User: The target is a nuclear transport factor 2 family protein from Pseudomonas.

Target sequence: MQQDKEQACEQLIRSLENQRFQAVIDGDFDQFEALAHPELAYVHSSGTVDTLSSYLKKCSSGWYVYKSIDHPVDEIRVYGESVLVIGEMNAEMIINGEARSMRNKSLAVWVKLDEHWKLAAYQATPIKA

Starting minibinder: MTAYERLRIVIKRLERFEDFIDGAKEWLSDIIDKGLSIEKAKVIIEGIIIQAERVVKQKEKTPEDLKSIIKQMERGDN

This is the structural model for those sequences.
């Protein structure tokens, strides 16, 4: 059934979302890279845009240090070989040596590449206090 | 896993470790050279410690995963 395939896809994407966030918390950047599309566009709430390569370099060098992330999912929309994840990204971080407490709405876009789901785009929008 | 694939994993992890070392040296130099406050220095050092703990944890993961993959390949599973 088409609906059963969408529910299975949704469950898989929820798992992949958990894995990608846990990867940056754990500093497991091999795992993050494996889950990411080579052409990833990572749009930070500051408006800075990283590629996969520049994001991982900033993580490895300590420009981004994730202390904790709360990332509830509000909605998952399956559009064939693209999946949108709408939720939040609330984090305690150290960015460029400065402590940051962040609350964001988030959009993640997963696409199918060679029979594997890859994170192709992510964008965070600050939630006003 | 081939010897080439294993070597690539080791090289990539060395590159990430060097990124960490280069970053830590730059942050520590900033504390001294820029006369940063004690509060700012504590945040920088906290970040370095968190990263160091994670680097150590990542170094501990690879041998068993590689051994498992190699063992499976030696049994001829295609």
């Amino acid at each position: 059934m088409q609906q059963d395939k969408e529910q299975a896809c949704e469950q898989l994407i929820r798992s992949l979302e958990n894995q990608r966030f846990q990867a940056v918390i754990d500093g497991d950047f091999d795992q993050f890279e494996a889950l990411a599309h080579p052409e990833l566009a990572y749009v930070h709430s500051s408006g800075t845009v990283d590629t996969l390569s520049s994001y991982l370099k900033k993580c490895s060098s300590g420009w981004y240090v994730y202390k904790s992330i709360d990332h509830p999912v509000d909605e998952i929309r399956v559009y064939g070989e693209s999946v949108l994840v709408i939720g939040e990204m609330n984090a305690e971080m150290i960015i460029n040596g400065e402590a940051r407490s962040m609350r964001n709405k988030s959009l993640a876009v997963w696409v199918k590449l060679d029979e594997h789901w890859k994170l192709a785009a992510y964008q965070a929008t600050p939630i006003k206090a | 896993m081939t010897a080439y694939e294993r070597l690539r994993i080791v090289i990539k992890r060395l590159e990430r470790f060097e990124d960490f070392i280069d970053g830590a040296k730059e942050w520590l130099s900033d504390i001294i050279d820029k006369g940063l406050s004690i509060e700012k220095a504590k945040v920088i050092i906290e970040g370095i410690i968190i990263q160091a703990e994670r680097v150590v944890k990542q170094k501990e993961k690879t041998p068993e995963d590689l051994k498992s993959i190699i063992k499976q390949m030696e049994r001829g599973d295609n």

Reply: All structures and binding outcomes discussed here are computed, not measured.

User: The first round changes binder tryptophan 27 to arginine and glutamine 58 to arginine. Trp27 rests on target Trp63 and Asn96; Gln58 hydrogen-bonds to target Asp26's backbone. How would this change engagement?

Reply: It strengthens predicted engagement, and both mutations carry forward. Arg27 hydrogen-bonds to target Ser61's backbone, and Arg58 forms a salt bridge with target Asp28. Either polar contact could explain the gain.

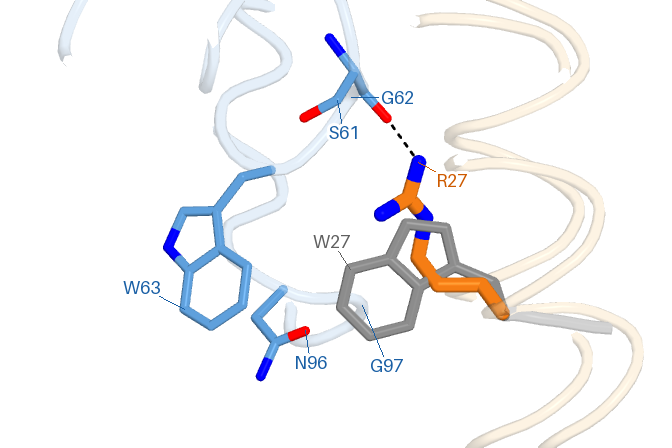
Tryptophan 27 to arginine near target Ser61 and Trp63, with the old side chain gray, the new orange and target residues blue. Each close-up shows one of several predicted models, with close polar atoms joined by dashes; the text goes by what most predictions agree on, which may be fewer bonds.

User: Does changing glutamine 51 to arginine and arginine 54 to lysine raise, lower or preserve binding? Both hydrogen-bond to target backbone, Gln51 at Cys59 and Ser60, Arg54 at Ile25 and Tyr66.

Reply: It roughly preserves predicted binding, and neither is kept. Of those bonds only Ile25's survives, but Arg51 lies against target Phe29 and Val65, perhaps compensating.

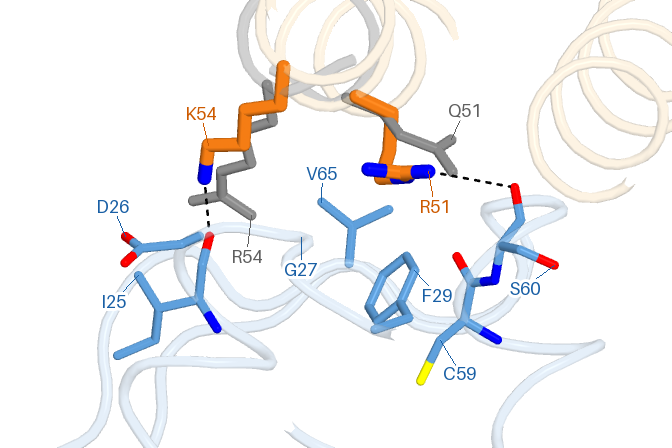
Glutamine 51 to arginine and arginine 54 to lysine, near target Ile25 and Phe29.

User: Binder Arg54 also touches target Asp26, while Arg58 pairs with target Asp28. Is changing arginine 54 to phenylalanine and arginine 58 to glutamine neutral?

Reply: No, it's predicted to be beneficial, giving the best design so far. Phe54 covers target Ile25, Asp26 and Gly27, while Gln58 only grazes the surface. The ring's packing may help, as may new contacts from binder Ile9 and Arg13 to target Asp30.

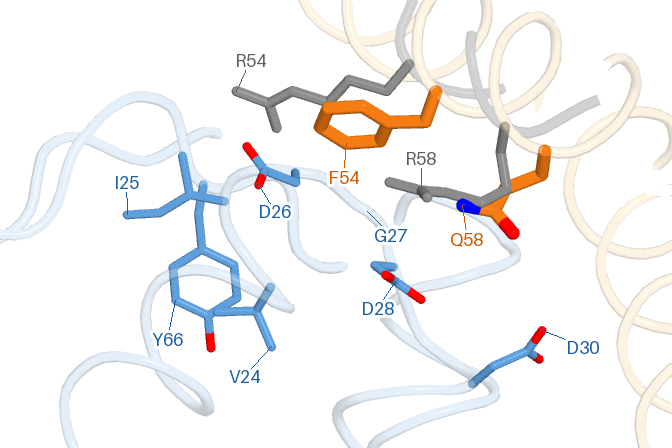
Arginine 54 to phenylalanine and arginine 58 to glutamine, near target Ile25 and Asp28.

User: How would aspartate 19 to leucine and glutamine 51 to arginine change engagement? Asp19 pairs with target Lys57 and, like Gln51, hydrogen-bonds to target Ser60.

Reply: They weaken modelled engagement. Both replacements still touch the target, but those polar bonds disappear, which probably accounts for the decline.

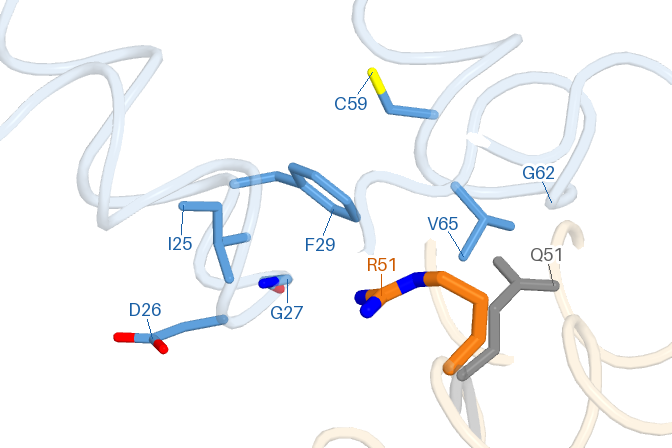
Glutamine 51 to arginine, near target Cys59 and Val65.

User: What happens to binding with aspartate 19 to asparagine and arginine 27 to threonine? Asp19 holds target Lys57 and Ser60, and Arg27 holds target Ser61.

Reply: Predicted binding falls sharply. No reliable bound structure emerges, so contacts cannot show which mutation is responsible.

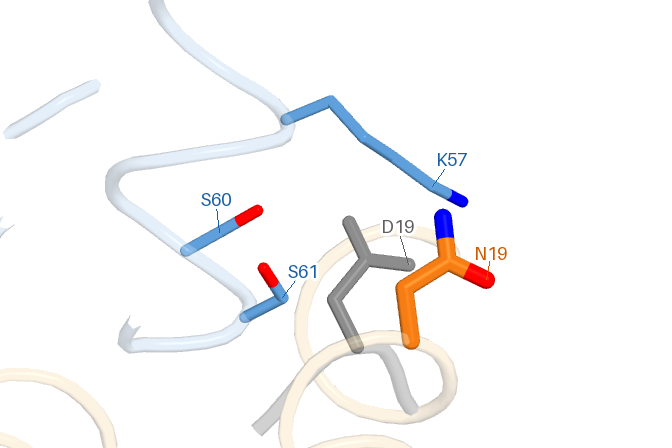
Aspartate 19 to asparagine, overlaid on the earlier pose near target Lys57 and Ser60.

User: Is changing aspartate 19 to glutamine and phenylalanine 54 to arginine neutral? Their target partners include Lys57 and Ile25, respectively.

Reply: Yes, about neutral in the prediction, so neither is kept. Gln19 loses the salt bridge, while Arg54 bonds to the target backbone at Ile25 and Tyr66. These effects may cancel.

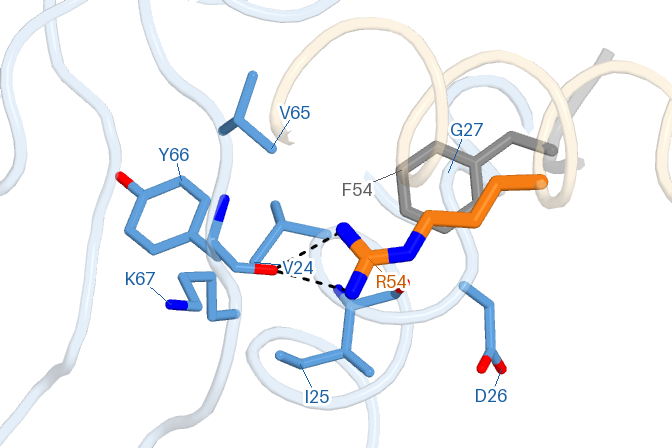
Phenylalanine 54 to arginine, near target Ile25 and Tyr66.

User: How would arginine 27 to phenylalanine and phenylalanine 54 to lysine affect engagement? Arg27 bonds to target Ser61, and Phe54 covers target Ile25 through Gly27.

Reply: They weaken predicted engagement. Lys54 gains backbone hydrogen bonds, but Phe27, resting on target Gly62 and Asn96, cannot donate one to Ser61. That loss may outweigh the gain.

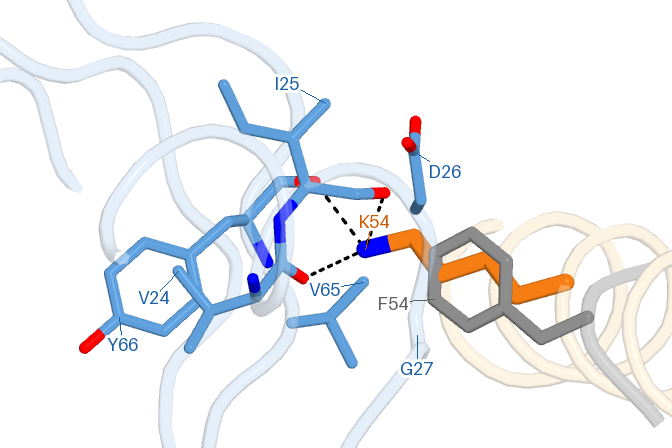
Phenylalanine 54 to lysine, near target Val24, Ile25 and Tyr66.

User: Do arginine 13 to alanine, glutamate 46 to arginine and glutamine 51 to methionine raise, lower or preserve binding? The originals bond to target Asp30, Lys67 and the Cys59–Ser60 backbone, respectively.

Reply: They greatly lower predicted binding, leaving no dependable pose. Plausibly, removing salt bridges and placing a positive charge beside target Lys67 both hurt.

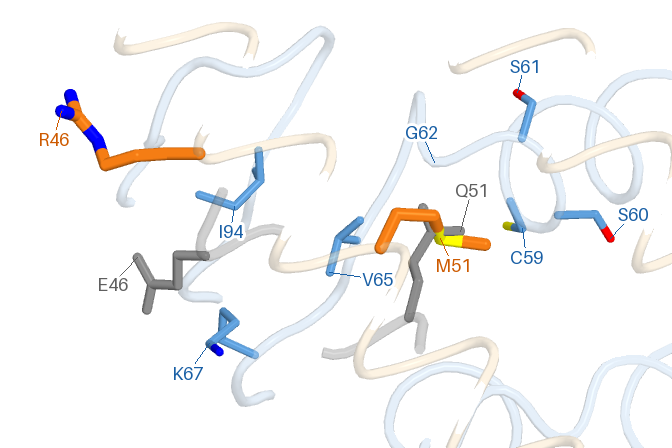
Glutamine 51 to methionine and glutamate 46 to arginine, near target Ser60 and Lys67.

User: Is changing lysine 12 to arginine, arginine 16 to tryptophan and phenylalanine 54 to leucine neutral? Lys12 pairs with target Glu33, Arg16 with target Asp30 and Glu33, and Phe54 covers target Ile25 through Gly27.

Reply: No, it's predicted to be detrimental. Arg12 keeps its salt bridge, but Leu54 misses Gly27, and Trp16 lies against both acids without balancing their charge, a likely cost.

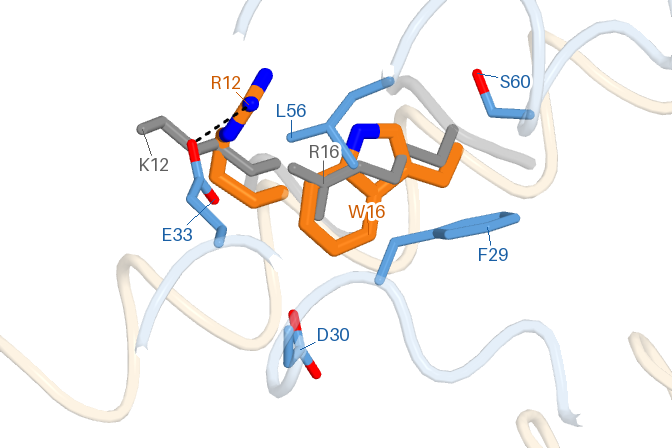
Arginine 16 to tryptophan and lysine 12 to arginine, near target Asp30 and Glu33.

User: How would arginine 27 to glutamine and lysine 61 to asparagine change engagement? Arg27 bonds to target Ser61; Lys61 only brushes target Asp30.

Reply: They weaken computed engagement greatly. Gln27 loses the backbone bond and Asn61 makes no lasting contact. Since Lys61 has little contact to lose, the shorter side chain at 27 seems the likelier cause.

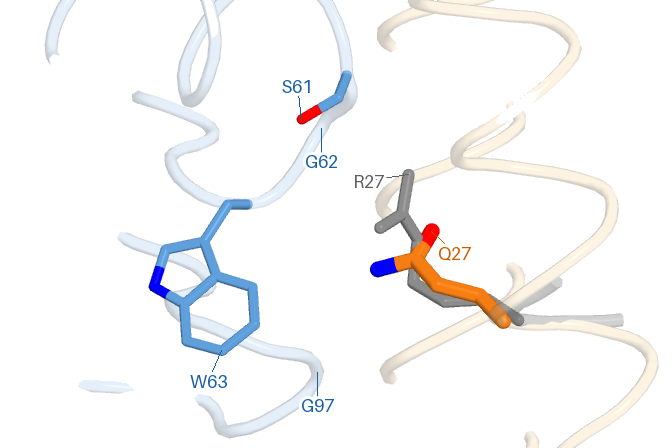
Arginine 27 to glutamine, near target Ser61 and Gly62.

User: What do arginine 16 to glycine, glycine 23 to leucine and glutamine 58 to methionine do to binding? Arg16 bridges target Asp30 and Glu33, Gly23 skims target Ser61, and Gln58 skims target Asp28.

Reply: They lower predicted binding steeply, with no convincing pose. Glycine removes a charge and may loosen the helix, while leucine may crowd Ser61.

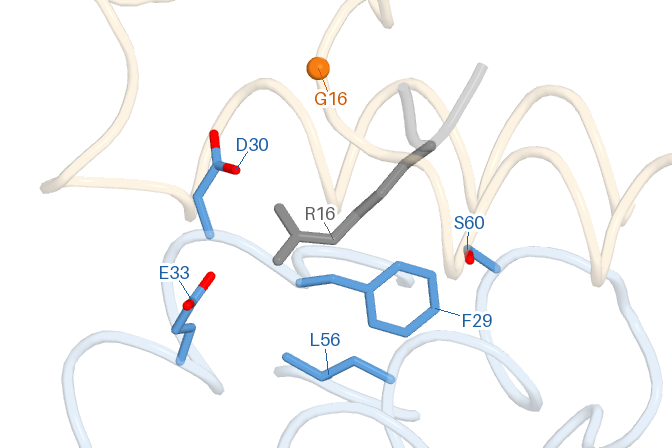
Arginine 16 to glycine, overlaid on the earlier pose near target Asp30 and Glu33.

User: Is changing glutamine 51 to glycine, glutamate 64 to aspartate and asparagine 78 to glutamine neutral? Only Gln51 steadily touches the target, at Cys59, Ser60 and Val65.

Reply: No, it's predicted to be highly detrimental. None of the replacements holds the target, and binder Asp19 and Phe20 lose their bonds to Ser60, suggesting that Gln51 steadies this patch.

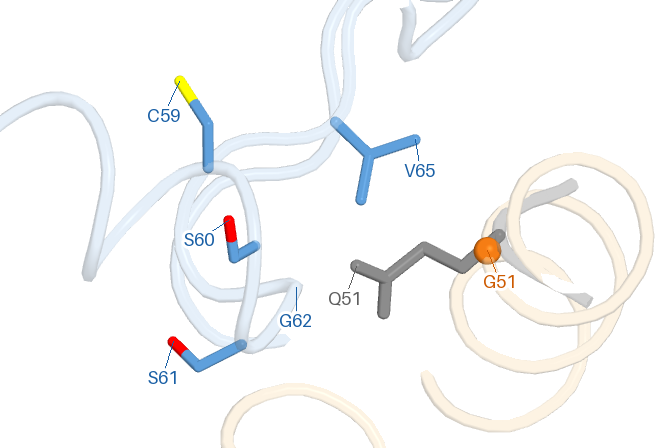
Glutamine 51 to glycine, near target Cys59 and Ser60.

User: How would isoleucine 9 to asparagine, lysine 12 to histidine and arginine 27 to serine change engagement? The originals contact target Asp30, Glu33 and Ser61, respectively.

Reply: Modelled engagement becomes much weaker. All three contacts fade or vanish, probably because the replacements lack the necessary reach or charge.

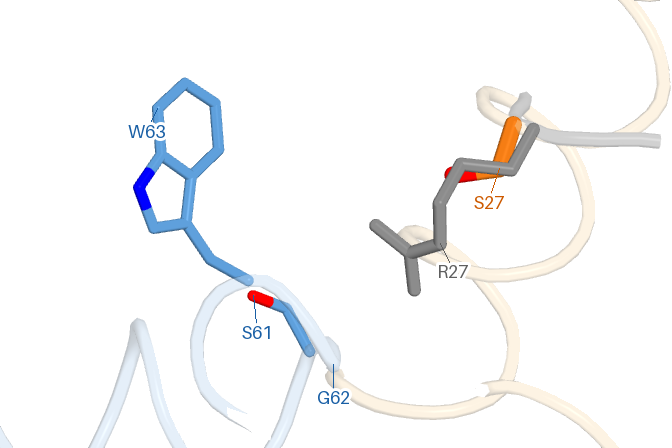
Arginine 27 to serine, near target Ser61 and Gly62.

User: Do isoleucine 9 to lysine and valine 43 to phenylalanine raise, lower or preserve binding? Ile9 touches target Asp30; Val43 nestles among target Ile94, Glu98 and Ala99.

Reply: They lower predicted binding substantially. Lys9 has no stable partner and Phe43 reaches only Ala99, suggesting that the ring is too bulky for valine's niche.

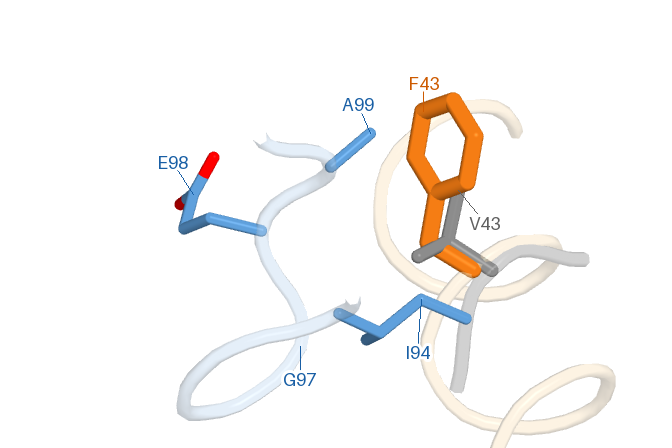
Valine 43 to phenylalanine, near target Ile94 and Ala99.

User: Is changing glutamine 51 to arginine and phenylalanine 54 to lysine neutral? Gln51 bonds to target Cys59 and Ser60; Phe54 covers target Ile25 through Gly27.

Reply: No, it's expected to be detrimental. Lys54 bonds to Ile25's backbone, but Arg51 trades hydrogen bonds for packing against target Phe29 and Val65. The same pair is neutral in the second round, but here it faces a better design.

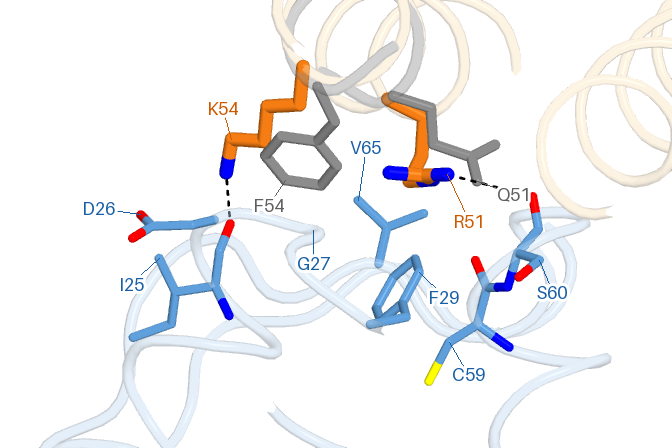
Glutamine 51 to arginine and phenylalanine 54 to lysine, near target Ile25 and Val65.

User: How would lysine 12 to arginine, aspartate 19 to asparagine and phenylalanine 54 to arginine change engagement? Their target partners include Glu33, Lys57 and Ile25, respectively.

Reply: They strengthen predicted engagement, giving the best design so far. Arg12 keeps the salt bridge, and Asn19 releases Lys57 but still bonds to target Ser60. Arg54 bonds to target backbone at Ile25 and Tyr66, and binder Gln58 does so at Asp26. No mutation earns sole credit, though Asn19's presence here suggests that Thr27 drives the fifth round's drop.

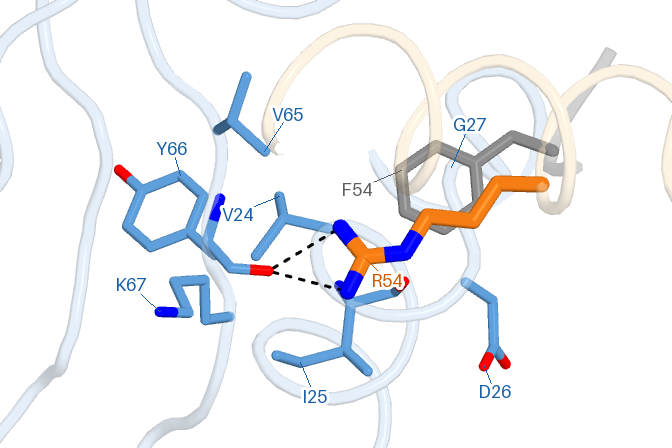
Phenylalanine 54 to arginine, near target Ile25, Asp26 and Tyr66.

User: Do arginine 27 to asparagine and lysine 61 to histidine raise, lower or preserve binding? Arg27 bonds to target Ser61, and Lys61 now pairs with target Asp28.

Reply: They lower predicted binding. Neither replacement maintains contact, consistent with both sites suiting long, positive side chains.

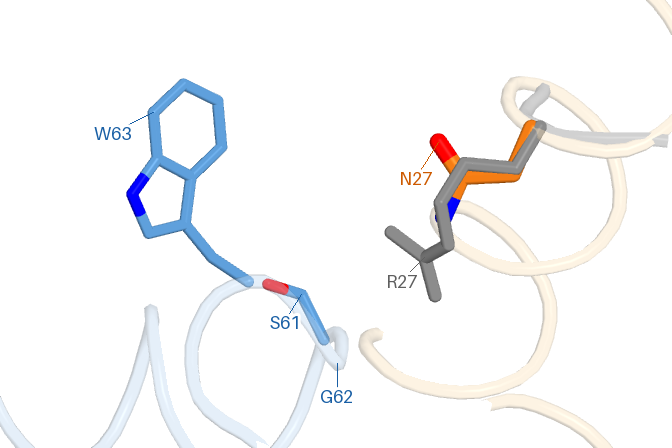
Arginine 27 to asparagine, near target Ser61 and Gly62.

User: Is changing phenylalanine 20 to histidine, glutamine 51 to tyrosine and glutamine 58 to tyrosine neutral? All bond to target backbone: Phe20 at Ser60, Gln51 at Cys59 and Ser60, Gln58 at Asp26.

Reply: No, it's predicted to be detrimental. His20 and Tyr51 keep the Ser60 bonds and Tyr58 bonds to target Asp28, but the Cys59 and Asp26 bonds go, along with binder Lys61's salt bridge. The rings may fit less well than flexible glutamines.

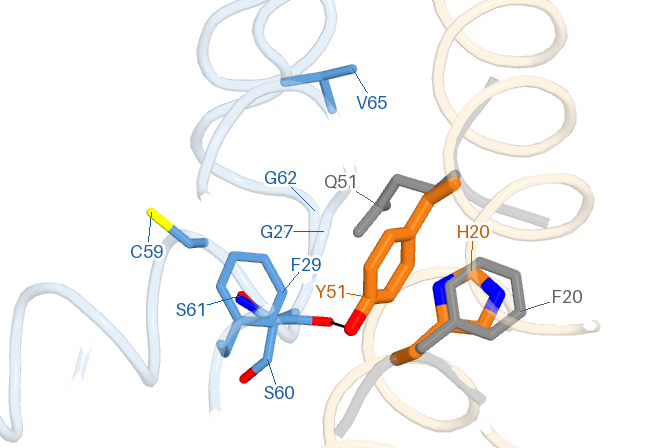
Glutamine 51 to tyrosine and phenylalanine 20 to histidine, near target Phe29 and Ser60.

User: Which design is best overall?

Reply: The sixteenth round's design, predicted to bind far better than the start. It differs by lysine 12 to arginine, aspartate 19 to asparagine and tryptophan 27 to arginine.

Its sequence: MTAYERLRIVIRRLERFENFIDGAKERLSDIIDKGLSIEKAKVIIEGIIIQAERVVKQKEKTPEDLKSIIKQMERGDN

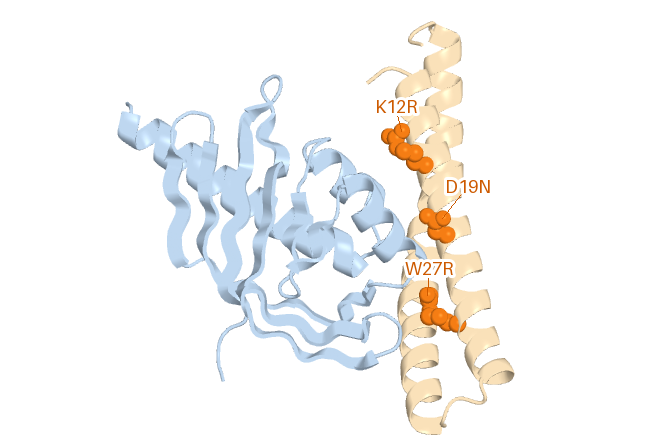
The final complex, with the target pale blue, the binder pale orange and side chains that differ from the start as orange spheres.

User: What does this target want from a binder?

Reply: The predictions favor positive charges facing its acids and hydrogen bonds to its exposed backbone, though the mutations come in groups, so individual roles are inferred.

On the binder's first helix, that means arginines at 12, 13 and 16 for target Asp30 and Glu33, a small polar residue such as asparagine at 19 for target Ser60, and arginine at 27 for target Ser61.

On the second helix, Gln51, Arg54 and Gln58 bond to target backbone, with phenylalanine also workable at 54. Compact Val43 and nonpolar Ile44 and Ile50 supply packing, while Lys40, Glu46 and Lys61 pair with target Glu98, Lys67 and Asp28.

The predictions disfavor designs that replace Arg27, strip the charge from 16, reverse it at 46, put a large ring at 43, or give up Gln51's hydrogen bonds.